# Editing a minibinder against the papillomavirus E1 helicase domain

The target was the SF3 helicase domain of replication protein E1 from human papillomavirus 42: IDFLAFMSAFKKFLHNIPKKSCLVLIGPPNTGKSQFGMSLINFLAGTVISFVNSHSHFWLQPLDSAKIAMLDDATPPCWTYLDIYLRNLLDGNPCSIDRKHKALTVVKCPPLLITSNTDIRTNDKWKYLYSRVSLFEFPNPFPLDTNGNPV

The starting binder was a three-helix miniprotein of 64 residues: DDQELWLFLYIFFNVMGKIKKAKKKKKKKKKIKKKVKKIIKKLKKIFDENGLDFDEFIELLKDF

In silico complex, binder last:
């Protein structure tokens, strides 16, 4: 991974620049992508959403008040859902979301970090997502000892 | 090599997140400060070697 490319994308992500505010970390299971994402979200006091909760119409409600958010473990159905229904969200445009026991609200998506085992670049059906995300690979586990220190 | 930035950013965020949430104990605070100093030194070196401004990065995070 190119340090300059990542830091440039990361700055735009934190500044919530339109079409540059969605940072995607891909890689095999048990790499550092979720660890990195969770450490950032916890440090910045952000929120986490999960597509497994999408059977609830309210699964996106935490985005309404968040300064930064993480969508952990985006699966192929999740990517398809984002492409079909939430393209405006990924653009940083105002998007209506449902809230439990409240009227619909319009939110501008906060900086959104997505982790996934799926490389969306391998299937043309997701080609319109590629211009809306900054994608970086985590191919290997972090080199940490049993105490969590760098080896 | 490219894992090095990810790793030290991860460690930095993890430790700094713990500092934000922890009640202060002298022993725990001293150990955390020593770890933070080592991490910051390493990150500054990585940033300098790649032409990146570490102070600008820290200001970005503070404004968030």
């Amino acid at each position: 991974i190119d340090f300059l490319a990542f830091m440039s994308a990361f700055k735009k992500f934190l500044h919530n620049i339109p079409k540059k505010s969605c940072l995607v970390l891909i890689g095999p299971p048990n790499t550092g992508k979720s660890q990195f994402g969770m450490s950032l979200i916890n440090f910045l006091a952000g929120t986490v959403i999960s597509f497994v909760n999408s059977h609830s119409h309210f699964w996106l409600q935490p985005l309404d008040s968040a300064k930064i958010a993480m969508l952990d473990d985006a699966t192929p159905p999740c990517w398809t859902y984002l492409d079909i229904y939430l393209r405006n969200l990924l653009d940083g445009n105002p998007c209506s979301i449902d809230r439990k026991h409240k009227a619909l609200t319009v939110v501008k998506c906060p900086p959104l970090l997505i982790t996934s085992n799926t490389d969306i670049r391998t299937n043309d059906k997701w080609k319109y997502l590629y211009s809306r995300v900054s994608l970086f690979e985590f191919p290997n586990p972090f080199p940490l000892d049993t105490n969590g220190n760098p080896v | 090599d490219d894992q090095e930035l990810w790793l030290f950013l991860y460690i930095f965020f993890n430790v700094m997140g713990k500092i934000k949430k922890a009640k202060k104990k002298k022993k725990k605070k001293k150990k955390i400060k020593k770890k933070v100093k080592k991490i910051i030194k390493k990150l500054k070196k990585i940033f300098d070697e790649n032409g990146l401004d570490f102070d600008e990065f820290i200001e970005l995070l503070k404004d968030f």

The site was largely hydrophobic. Target helices supplied Phe3, Phe6, Met7, Phe10, Phe36 and Phe43, with the charged Lys11 alongside, while a strand and loop carried Phe138, Phe142, Leu144 and Pro150. All structures were computed rather than measured, and every verdict on binding was a prediction drawn from the modeled interface. Each round was compared with the parent sequence, the best design up to that point.

## Round 1: K20V

K20V, in helix 1, left the binder about as likely to bind, by the model. Lys20 had rested against target Phe43 and hydrogen-bonded to its backbone, whereas valine made no lasting contact. New hydrogen bonds from binder Asp2 and Tyr10 may have offset the loss. The edit was not kept.

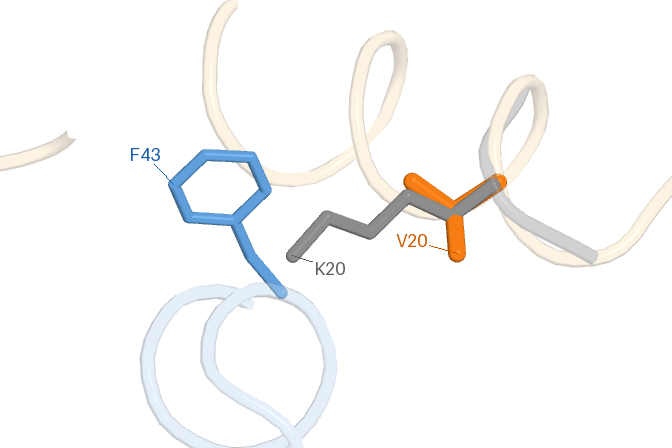
K20V beside target Phe43, with the old side chain gray, the new one orange and the target blue. In every panel, a dashed line is a polar contact in that particular model; the description keeps to bonds found in a majority of the models.

## Round 2: F57V

F57V, in helix 3, made little difference to the predicted chance of binding. Phe57 had touched target Met7 and Phe10; valine held on to Met7 and exchanged Phe10 for Lys11. A smaller hydrophobic group apparently sufficed here, but the parent sequence retained phenylalanine.

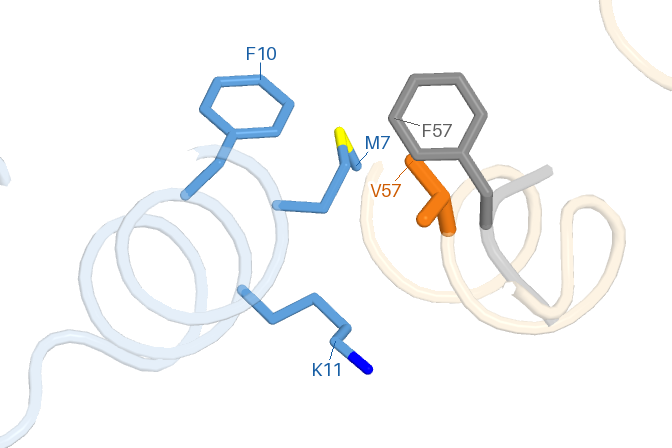
F57V with target Met7, Phe10 and Lys11.

## Round 3: D2L/K21H

With D2L/K21H, both in helix 1, the model judged the binder more likely to bind. Leu2 gave up the aspartate's hydrogen bond to the backbone of target Ile1 but lay against Ile1, Asp2 and Phe3. It plausibly helped by adding nonpolar surface and removing a negative charge near target Asp2. His21, like the lysine before it, only grazed target Asn42. Neither edit was tested alone, and both entered the parent sequence.

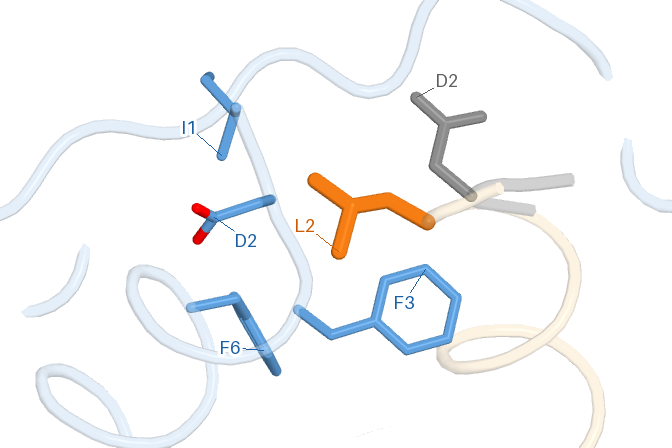
D2L with target Ile1, Asp2, Phe3 and Phe6.

## Round 4: F64L

Binding was predicted to be about as likely after F64L, at the binder's C terminus. Leucine preserved the contacts with target Leu14 and Leu44 and lost the one with Lys67, suggesting that this aliphatic patch did not require a ring. Phe64 stayed.

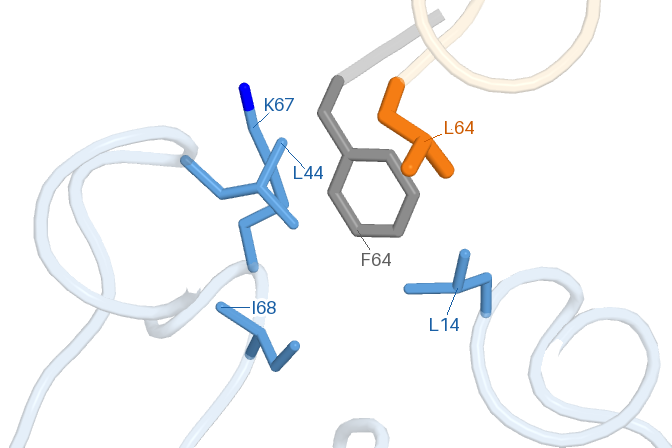
F64L with target Leu14, Leu44, Lys67 and Ile68.

## Round 5: L7W/F13I

The helix 1 pair L7W/F13I made the binder far less likely to bind, by the model. Leu7 had covered target Phe142, Pro143 and Leu144; tryptophan kept only Phe142 and added Pro150. Ile13 still met target Phe36, Ser39, Leu40 and Phe43, but no longer reached Phe10 as Phe13 had. A bulky indole against the loop, an underfilled hydrophobic hollow, or both could have been responsible. The pair was discarded.

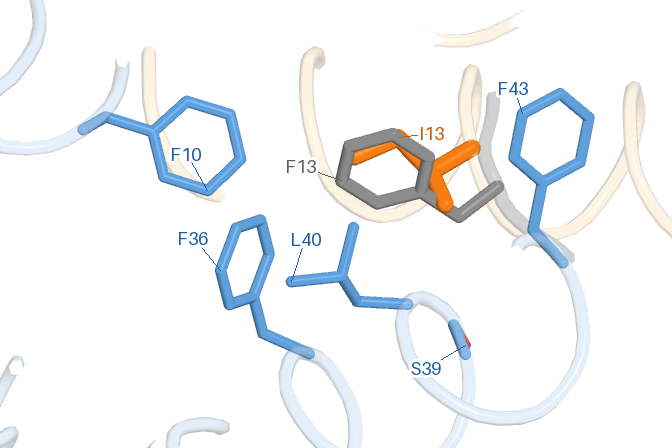
F13I among target Phe10, Phe36, Ser39, Leu40 and Phe43.

## Round 6: W6L/F8T/I46M

W6L/F8T/I46M, spanning helices 1 and 2, left the modeled likelihood of binding essentially unchanged. Leu6 lost target Glu137 but remained among Phe6, Phe36, Phe138 and Phe142. Thr8 let go of target Pro150, and Met46 met target Phe3 as isoleucine had. Small gains and losses may have cancelled, and none of the edits was carried forward from this round.

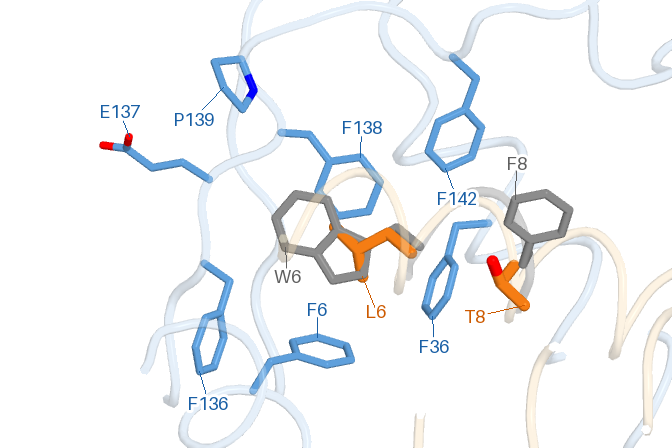
W6L and F8T, with target residues including Phe6, Phe36, Phe138 and Phe142.

## Round 7: Y10F

Y10F, in helix 1, made binding slightly less likely in the model. Without its hydroxyl, the ring still lay against target Gln35, Phe36, Ser39 and Phe142 but lost Leu144. The shorter reach may have explained the small cost, although a few contacts elsewhere also lapsed. Tyr10 was retained.

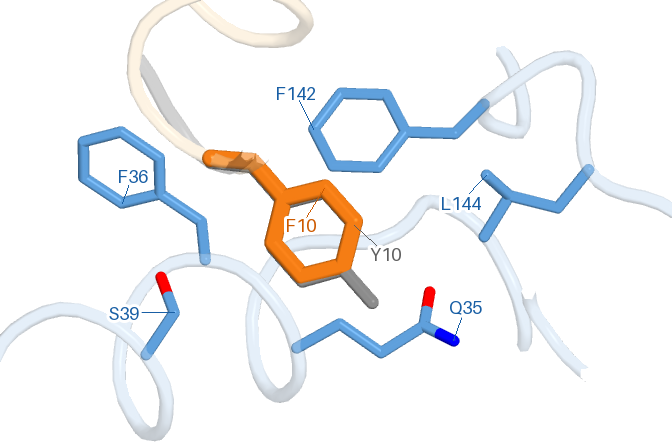
Y10F with target Gln35, Phe36, Ser39, Phe142 and Leu144.

## Round 8: N14R

N14R, further along helix 1, yielded a design more likely to bind, by the model. Asn14 had scarcely reached target Ser39, whereas arginine hydrogen-bonded to the backbone of target Gly148. Its long, flexible side chain probably bridged a gap to the loop that asparagine could not span. Arg14 joined the parent sequence.

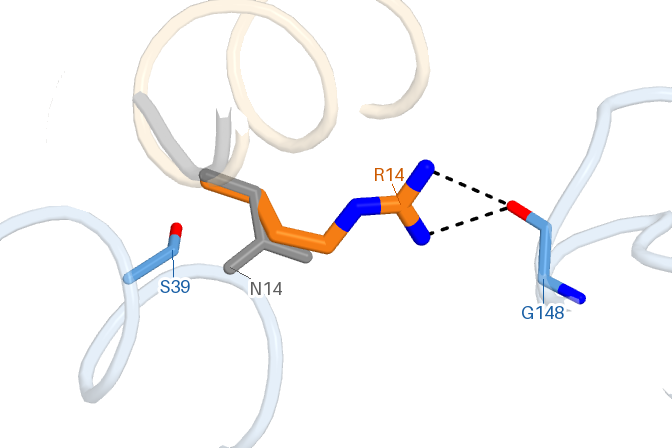
N14R with target Ser39 and Gly148.

## Round 9: W6Y

The model rated W6Y, in helix 1, slightly more likely to bind. Tyrosine stayed against target Phe6, Phe138 and Phe142 while giving up tryptophan's contacts with Phe36 and Glu137. Elsewhere, binder Gln3 settled against target Asn140, and Arg14 against target Gly148. The smaller ring may have let the helix sit more snugly, and the edit was adopted.

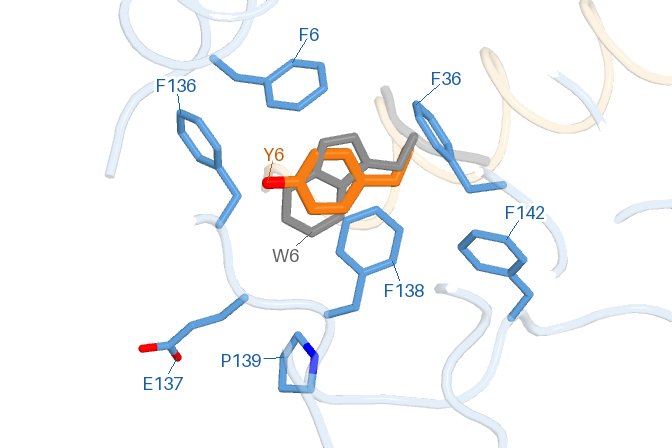
W6Y among target residues including Phe6, Phe36, Glu137, Phe138 and Phe142.

## Round 10: Y6Q

Y6Q, at the same position, left the binder less likely to bind, by the model. Glutamine formed hydrogen bonds to the backbone of target Thr31 and Gly32 and touched Phe36, Phe138 and Phe142, but lost target Phe6. Burying an amide strips it of water, and in such aromatic surroundings the new bonds probably failed to repay that cost. The parent sequence kept Tyr6.

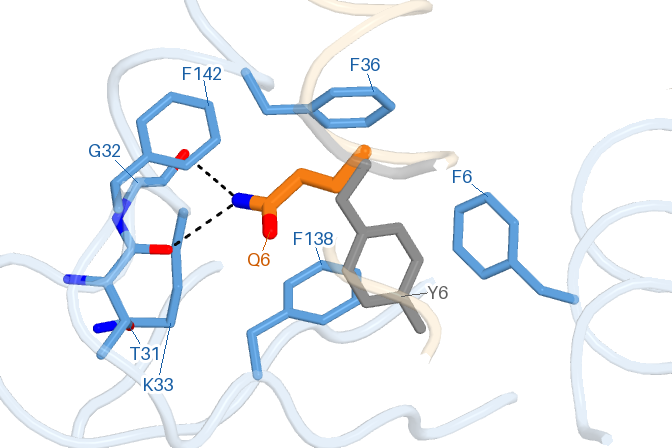
Y6Q with target residues including Phe6, Thr31, Gly32, Phe36, Phe138 and Phe142.

## Round 11: L7Y/R14H/L60Y

Binding became less likely in the model with L7Y/R14H/L60Y. Tyr7 exchanged target Leu144 for Pro150 and hydrogen-bonded to the backbone of Pro143 and Val151. His14 touched target Pro150 but lacked arginine's bond to Gly148. In helix 3, Tyr60 retained target Lys11 and His15 while losing Leu14. The decline could not be assigned to any single edit, and all three were dropped.

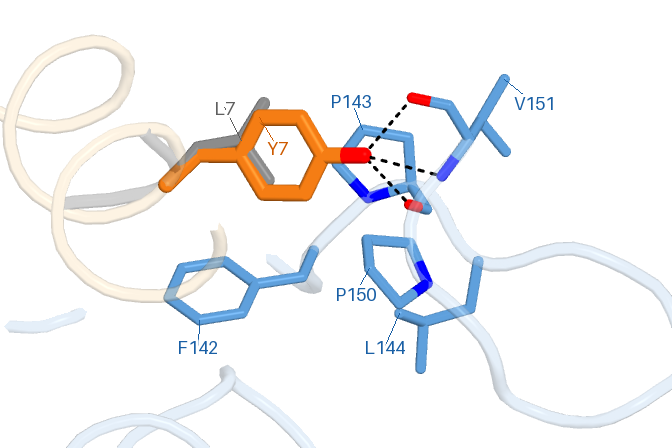
L7Y with target Phe142, Pro143, Leu144, Pro150 and Val151.

## Round 12: F8Y/Y10F/L52E

F8Y/Y10F/L52E was about as likely to bind as the parent sequence, by the model. Tyr8 kept the contact with target Pro150, and binder Phe10 matched the contacts of Tyr10, which in this parent sequence no longer reached target Leu144. In the loop between binder helices 2 and 3, Glu52 preserved leucine's contacts with target Phe3, Leu4 and Met7 and added a salt bridge to Lys11. Any benefit may have been offset by losses at binder Leu2 and Gln3. The set was not adopted.

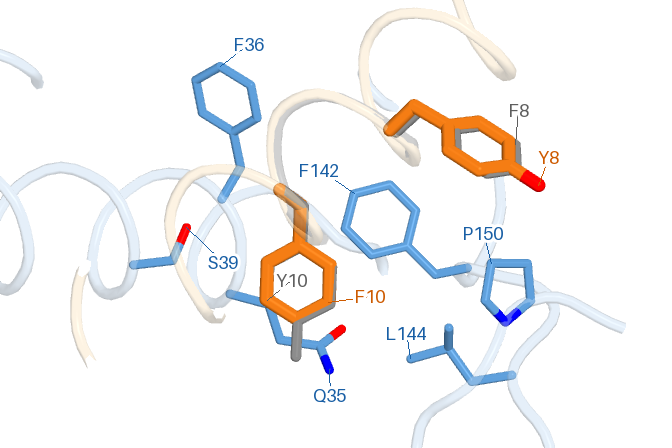
Y10F and F8Y with target Gln35, Phe36, Ser39, Phe142, Leu144 and Pro150.

## Round 13: H21T

H21T, in helix 1, hardly shifted the predicted likelihood of binding. His21 had by then formed a hydrogen bond to the backbone of target Asn42, and threonine had no persistent contact. That bond therefore seemed to contribute little, hinting that Leu2 had mattered more in round 3. His21 remained.

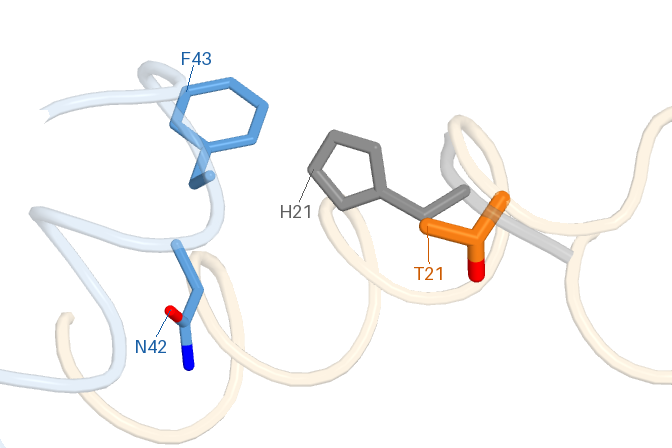
H21T beside target Asn42 and Phe43.

## Round 14: L7F/I32L/L52E

After L7F/I32L/L52E, the binder was slightly more likely to bind, by the model. Phe7 reached target Pro150 while retaining Phe142, Pro143 and Leu144; tryptophan and tyrosine had each lost Leu144. Glu52 again paired with target Lys11, and position 32, in helix 2, had no stable target contact before or after. Fuller coverage of the loop and the salt bridge were both plausible contributors, though neither was isolated. All three edits passed into the parent sequence.

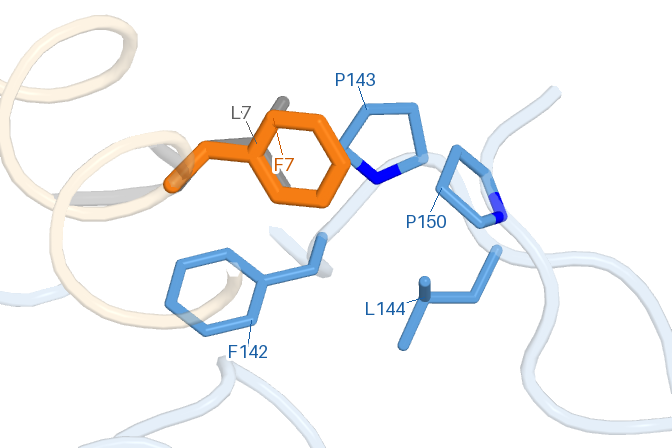
L7F with target Phe142, Pro143, Leu144 and Pro150.

## Round 15: I46M

On its own, I46M in helix 2 made binding slightly more likely in the model. Both side chains touched only target Phe3, so the contacts did not explain the gain. Flexible methionine may simply have fitted the ring more comfortably than branched isoleucine. The edit was kept.

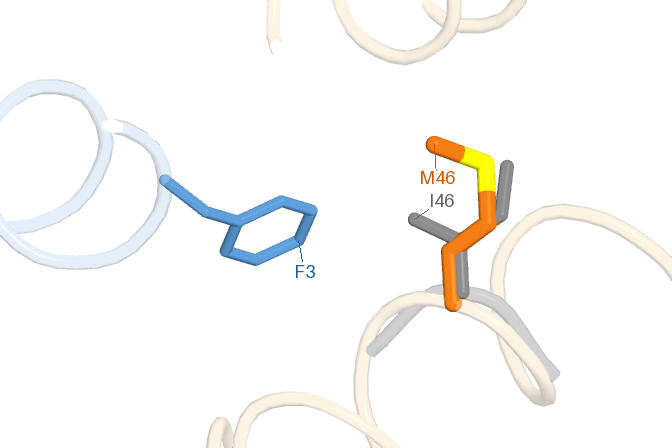
I46M beside target Phe3.

## Round 16: Q3H

Q3H, near the start of helix 1, left the modeled chance of binding about where it was. Gln3 had only brushed target Pro139 and Asn140, while histidine lay against Asn140 and Phe142 and hydrogen-bonded to the backbone of Pro141. Binder Tyr6, however, lost a hydrogen bond to the backbone of target Glu137, perhaps cancelling the gain. Gln3 was retained.

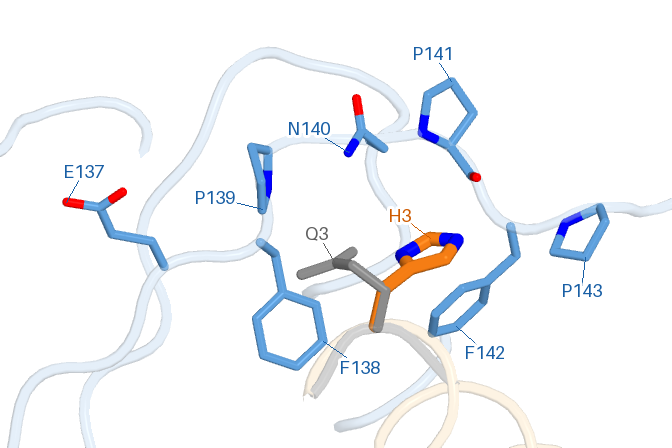
Q3H with target residues including Glu137, Pro139, Asn140, Pro141 and Phe142.

## The final design and what the target favored

The best design came from round 15. It carried D2L/W6Y/L7F/N14R/K21H/I32L/I46M/L52E, had a confidently predicted interface and was far more likely to bind than the starting design, by the model.

Its sequence was: DLQELYFFLYIFFRVMGKIKHAKKKKKKKKKLKKKVKKIIKKLKKMFDENGEDFDEFIELLKDF

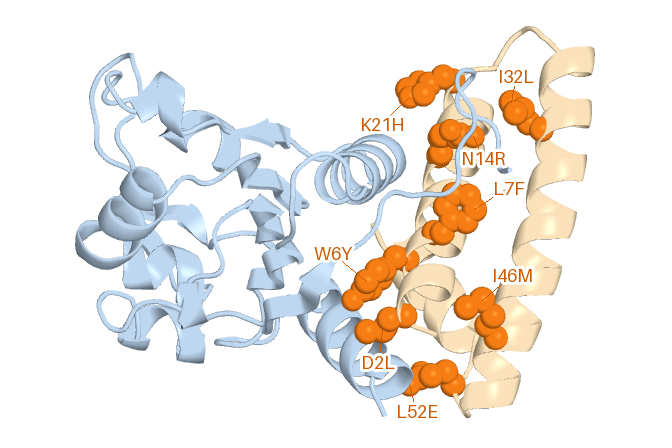
The final complex, with the target pale blue, the binder pale orange and the side chains that differ from the start as orange spheres.

The predictions favored a broad hydrophobic face on binder helix 1. Tyr6 sat among target Phe6, Phe138 and Phe142, Phe7 covered the loop out to Pro150, and Tyr10 and Phe13 lay along the target helix bearing Phe36. Binder Leu2, Met46 and Phe47 covered the target's N-terminal region, and Phe57, Leu60 and Phe64 extended the nonpolar surface, with smaller hydrophobic residues tolerated at 57 and 64.

Among polar contacts, the model most clearly favored a long hydrogen-bond donor at binder position 14, reaching target Gly148. Binder Glu52 and Glu56 complemented target Lys11, although their separate worth was untested, while the hydrogen bonds from positions 20 and 21 seemed dispensable.

The predictions argued against a polar amide at position 6 and, mildly, against removing the hydroxyl of Tyr10. Trp7, Tyr7, Ile13, His14 and Tyr60 appeared only in unfavorable combinations, so they warranted caution without individual blame. Extra hydrogen bonds were no assurance of a better prediction when they came at the expense of hydrophobic fit.